Target, a heavy-metal-associated domain-containing protein from Bacillaceae: MESGSWKLEGVKTKEDADKVLQALNSVWGVRKAEVNLNSGEAIVSFDEKAATYDDFAQAVIDSGYKVGGSKDEGL

Starting design, an 88-residue minibinder: SEAEKAEILREFEEALGGLPERVRKAFRILVREFVFSERGLRMILETVRELQGLDEDEFFERMGKFLRRLRRMSPRAAARFVEIMRSQ

Structure prediction before any mutation:
């Protein structure tokens, strides 16, 4: 079980947060996904047997948002 | 070719028979709603065959590999597949 977080750009409303949450939850292996509008961060926990950190970053990008530097990329 | 795609789809339907209904439904919707190349359809068929007889952990891991490959071809198809799997 692994976790990761990103700064998000352009996520200002609950609607933005819901779209990002939907994208994160579309990754196979996700255990829990959260978006904090106050901090502008996304946090996930996931099963590393099924998903990677990059899978989540790409899903967010595909939904129309930019990801900033990761706080918890591992290594 | 269209003839090769039709053959792959026939083999696909045959291979689905060994999977749980929840999984079969997701794969059928996938090939019905999206257009794939011959190579993409062969990857899907290979996946359906590889999922046979796996234990729960192996199935979970193999699905992850499949969805990563599917996302590279069509992010929308991958998201839809996960949605279907979770909605059942």
């Amino acid at each position: 079980m692994e976790s990761g977080s990103w700064k998000l750009e352009g996520v200002k409303t609950k609607e933005d947060a819901d779209k990002v949450l939907q994208a994160l939850n579309s990754v196979w292996g996700v255990r829990k996904a959260e978006v904090n509008l106050n901090s502008g961060e996304a946090i996930v926990s996931f099963d590393e047997k099924a998903a990677t950190y990059d899978d989540f970053a790409q899903a967010v990008i595909d939904s129309g948002y930019k990801v900033g530097g990761s706080k918890d990329e591992g290594l | 070719s269209e003839a090769e795609k039709a053959e792959i789809l026939r083999e696909f339907e045959e291979a689905l028979g060994g999977l749980p209904e929840r999984v079969r439904k997701a794969f059928r919707i996938l090939v019905r709603e999206f257009v794939f190349s011959e190579r993409g359809l062969r990857m899907i068929l290979e996946t359906v065959r590889e999922l046979q007889g796996l234990d729960e952990d192996e199935f979970f891991e193999r699905m992850g590999k499949f969805l990563r490959r599917l996302r590279r071809m069509s992010p929308r198809a991958a998201a839809r597949f996960v949605e279907i799997m979770r909605s059942q």

The target site comprises helical residues Q22, N25, S26, D55, Q58 and D62, and loop residues V27, W28, G29, D47, K49, A50, A51 and T52. Every structure and outcome here is computed, and none rests on a binding measurement. Each mutant carries replacements in the binder and is compared with the parent, the best design so far. At first this is the starting design, which the model cannot place reliably on the target.

## Mutant 1

What does V82L, in helix 5, do? It makes the design less likely to bind, by the model. Neither version settles into a dependable pose, so contacts offer no explanation.

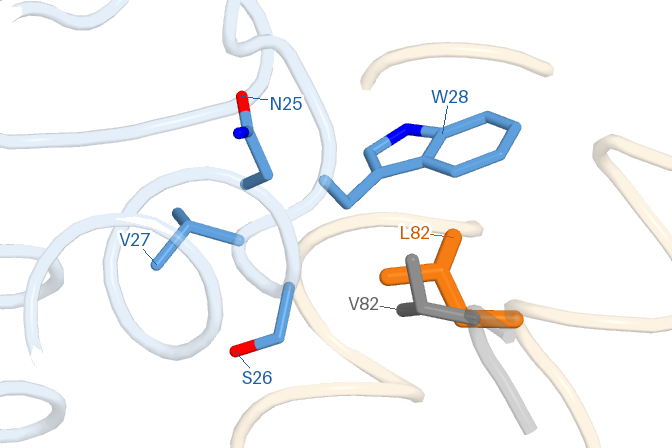
V82L near target N25, S26, V27 and W28, with the old side chain gray, the new one orange and the target's residues blue. Here and below, any dashes link polar atoms that lie close in one sampled model; the text follows the consensus of the predictions, so the two can differ.

## Mutant 2

How do K25I in helix 2 and F60D in helix 4 fare together? The model finds this mutant far more likely to bind, and it becomes the parent. A definite pose appears, with D60 hydrogen-bonding to target W28 and resting against target A50. I25 makes no lasting contact, but it could act through the binder's fold, so neither replacement can take sole credit.

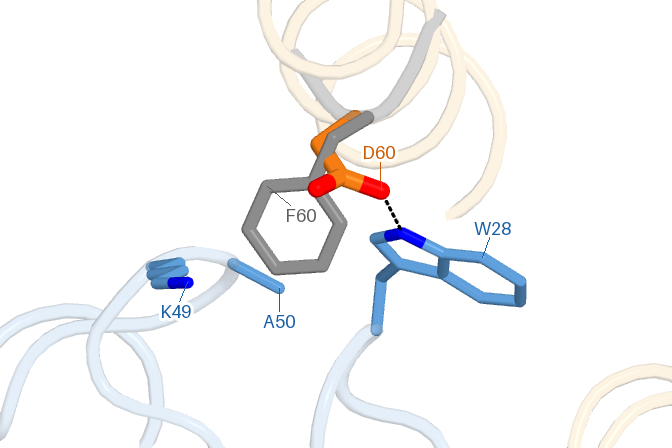
F60D beside target W28, K49 and A50, with the old binder laid onto the new pose.

## Mutant 3

What follows from L67Y, in helix 4? Binding becomes more likely in the model, and the replacement is kept. Leucine meets only target W28, whereas tyrosine also reaches V27, so the broad ring probably covers this hydrophobic patch better.

The pose shifts too. Binder D57 gains a salt bridge with target K49, while binder R71 loses its hydrogen bond to the target's S26 backbone. D60 leaves target A50 and now bonds to W28 through the backbone.

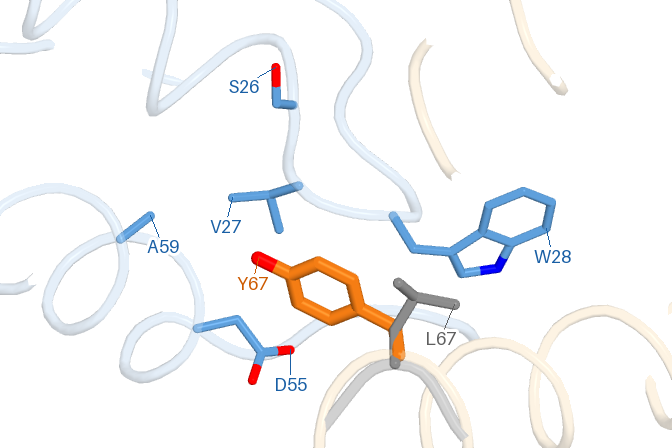
L67Y among target S26, V27, W28, D55 and A59, with the old binder laid onto the new pose.

## Mutant 4

What happens with A26V in helix 2 and D57E in helix 4? The pair is far less likely to bind, by the model. Binder position 26 has no consistent target contact either way, and E57 keeps the salt bridge with target K49. The contacts leave the drop unexplained.

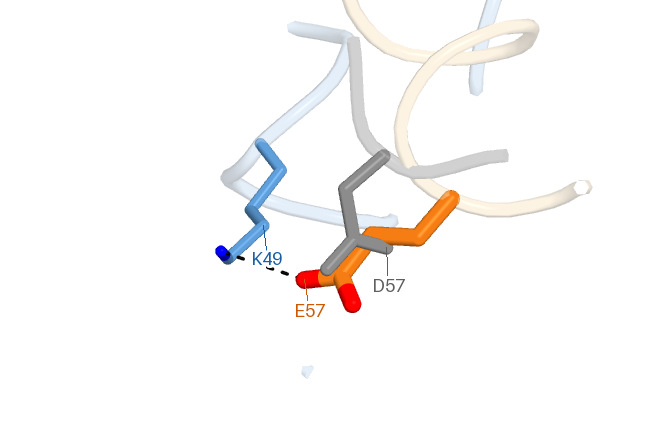
D57E beside target K49.

## Mutant 5

How does R68M, in helix 4, compare? Predicted binding is far less likely. The parent's arginine lies against target D55 and forms a salt bridge with it. Methionine is long but uncharged, and the model can no longer place the binder reliably, which suggests that the charge pair anchors it.

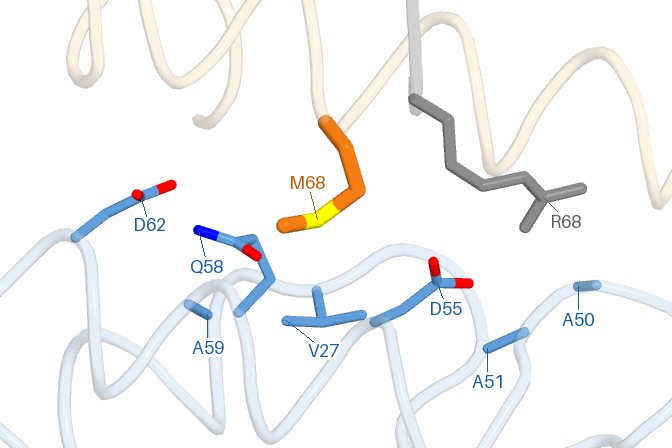
R68M with target V27, A50, A51, D55, Q58, A59 and D62.

## Mutant 6

What do E61K and Y67G, both in helix 4, bring? They leave the design far less likely to bind, by the model. Position 61 only grazes target K49, before and after. Glycine gives up tyrosine's cover of target V27 and scarcely reaches W28. Binder R71 loses its salt bridge with target D55, though new contacts form elsewhere, including binder F81 with target W28. The missing ring is a plausible cause, but E61K may contribute.

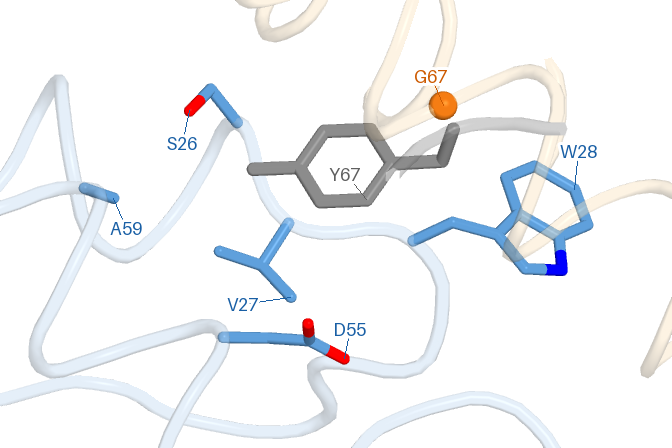
Y67G with target S26, V27, W28, D55 and A59.

## Mutant 7

What is the effect of E61D in helix 4 with A78T in helix 5? The model rates binding far less likely, and the pose becomes uncertain. In the parent, E61 just brushes target K49 and A78 just brushes target S26. Such faint contacts explain little, although both new residues are generally poorer helix formers.

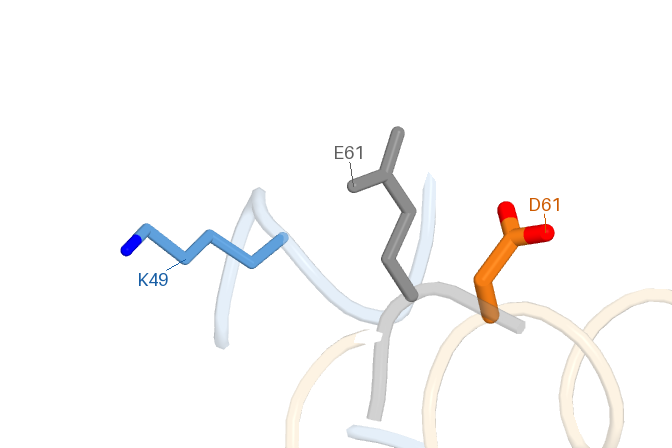
E61D near target K49.

## Mutant 8

Where does Y67N lead when joined by A79R, in helix 5? This mutant is less likely to bind, by the model. N67 still touches target V27 and W28 and adds hydrogen bonds to the backbone of S26 and W28. R79 lies against target Q22 and S26, where alanine only skimmed S26. Against these gains, binder D60 loses its bond to target W28, and binder R71 and P75 leave target Q58 and D62, respectively.

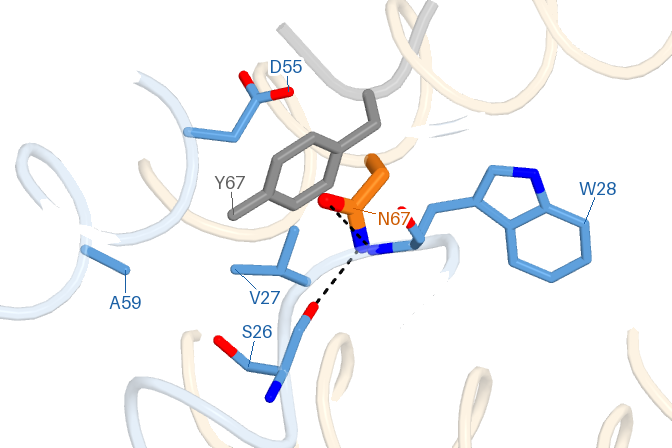
Y67N amid target S26, V27, W28, D55 and A59.

## Mutant 9

What comes of R86G, in helix 5? The modelled likelihood of binding falls sharply. Arginine touches target N25 and V30 only lightly, and glycine makes no regular contact. That small loss hardly accounts for the result, so glycine may also be loosening the end of the helix.

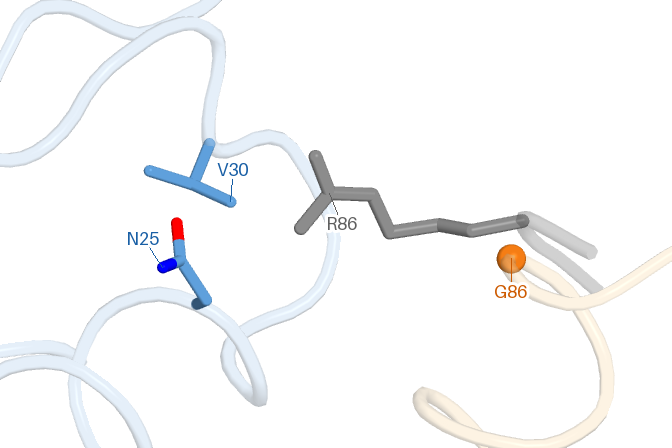
R86G near target N25 and V30.

## Mutant 10

How does Y67N fare alongside D60L? By the model, the combination is far less likely to bind. L60 keeps the backbone bond to target W28, adds side-chain contact there and removes a negative charge near target D47. N67 again bonds to the target backbone, but binder R71, P75 and V82 lose contact with target Q58, D62 and V27, respectively. This mutant cannot separate the two replacements.

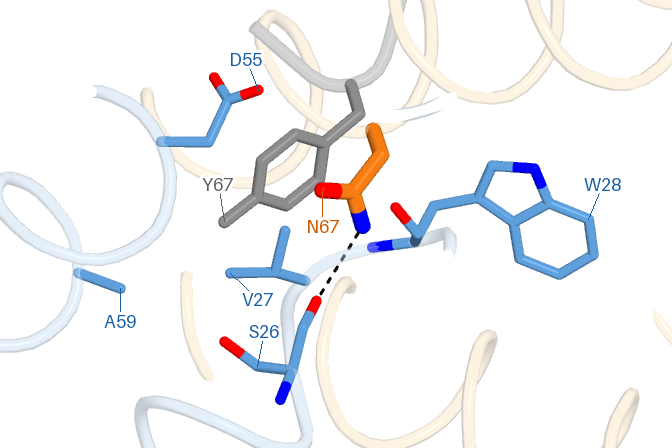
Y67N next to target S26, V27, W28, D55 and A59.

## Mutant 11

What does R68L change? It makes predicted binding far less likely. Leucine cannot form arginine's salt bridge with target D55, and no reliable pose remains. Two different hydrophobic side chains now give the same result, strengthening the case for a positive charge here.

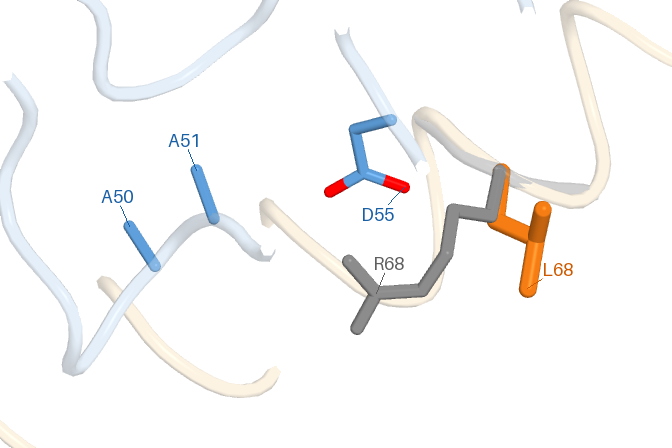
R68L near target A50, A51 and D55, with the mutant laid onto the parent's pose.

## Mutant 12

What does Y67N do alone? The design is far less likely to bind, by the model. Asparagine still meets target V27 and W28 and bonds to the backbone of S26 and W28, but binder D60 loses its bond to W28, and contacts with target Q58 and D62 disappear. Hydrogen bonds seem a poor substitute for the aromatic ring.

Y67N alone could therefore account for mutant 10's drop. The milder drop in mutant 8 suggests that A79R partly compensates.

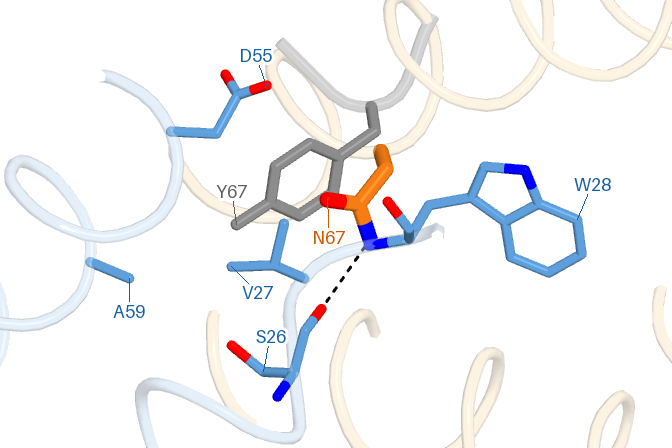
Y67N facing target S26, V27, W28, D55 and A59.

## Mutant 13

How does V82I turn out? The model makes binding far less likely. Valine nestles against target S26, V27 and W28, while isoleucine keeps S26 and W28 but loses V27. The spot may be too snug for an extra carbon, which would also fit the earlier V82L result, though that mutant has no dependable pose.

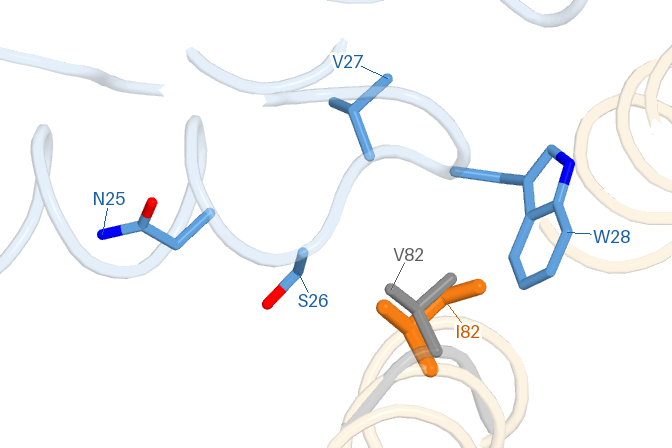
V82I against target N25, S26, V27 and W28.

## Mutant 14

What difference does D60E make? The mutant is about as likely to bind as the parent, by the model, and is not kept. Glutamate hydrogen-bonds to target W28 and adds side-chain contact, while binder P75 loses target D62. Both acids sit near the like charge of target D47, so any repulsion probably persists.

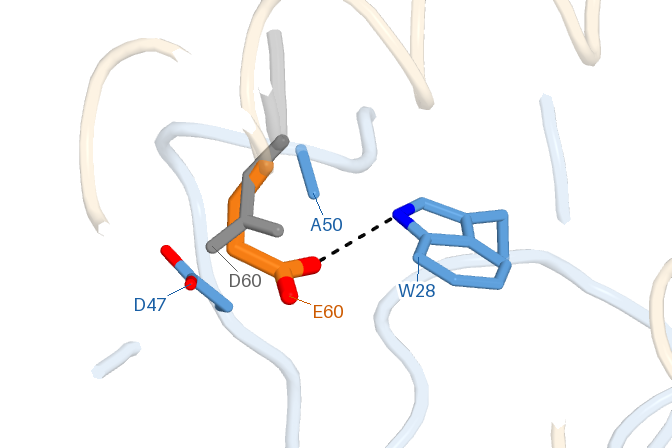
D60E with target W28, D47 and A50.

## Mutant 15

What results from A79D? Binding is far less likely in the model, and the pose is no longer well defined. Alanine's faint contact with target S26 gives little explanation. Aspartate may weaken the helix or bring an unpaired charge to the interface, whereas arginine here reaches target Q22 and S26 in mutant 8.

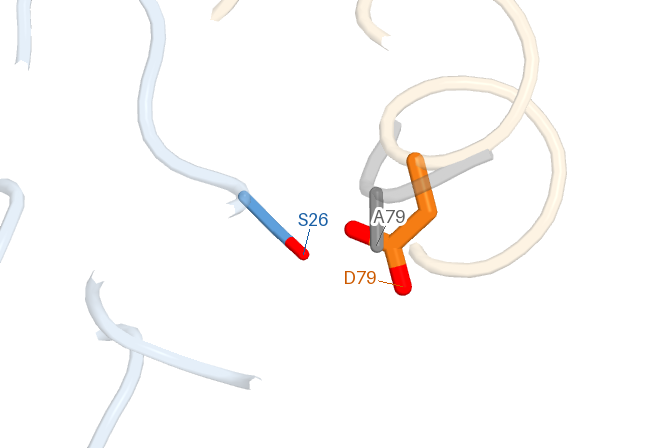
A79D near target S26.

## Mutant 16

What happens with D60F? The design is more likely to bind, by the model, and the replacement is kept. Phenylalanine retains the backbone bond to target W28 and spreads across W28, G29, D47 and A50. The gain plausibly comes from filling this space while removing an acid beside D47. Binder E83 gains a hydrogen bond to target S26, and binder D57 loses its salt bridge with target K49.

This restores the starting residue, hinting that K25I drives mutant 2's gain, although the intervening L67Y leaves that uncertain.

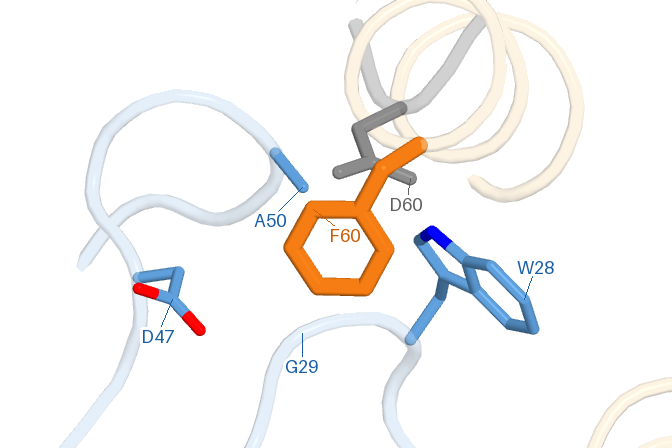
D60F among target W28, G29, D47 and A50.

## What the predictions favor

Mutant 16 is the best design overall: SEAEKAEILREFEEALGGLPERVRIAFRILVREFVFSERGLRMILETVRELQGLDEDEFFERMGKFYRRLRRMSPRAAARFVEIMRSQ

It differs from the start only by K25I and L67Y. By the model, it is far more likely to bind and has a well-defined interface.

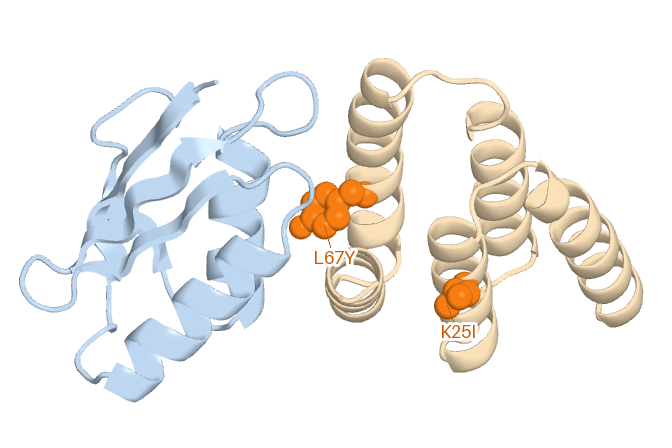
The whole final complex, with the target pale blue, the binder pale orange and side chains that differ from the start as orange spheres.

The predictions favor hydrophobic cover for target W28, supplied by binder F60, M63, Y67, V82 and M85, with Y67 and V82 also covering target V27. Positions 60 and 67 do best with aromatic rings, and position 82 with the compact valine.

Target D55 favors positive partners. Binder R68 and R71 both form salt bridges with it, and R68 also bonds to the target's A50 backbone. Around the edge, binder E83 and R86 hydrogen-bond to target S26 and the N25 backbone, while binder E61 and P75 rest against target K49 and D62.

The predictions argue against hydrophobic replacements at binder position 68, a small side chain at 67, larger ones at 82, aspartate at 79 and glycine at 86. At 60, they prefer phenylalanine to an acid beside target D47.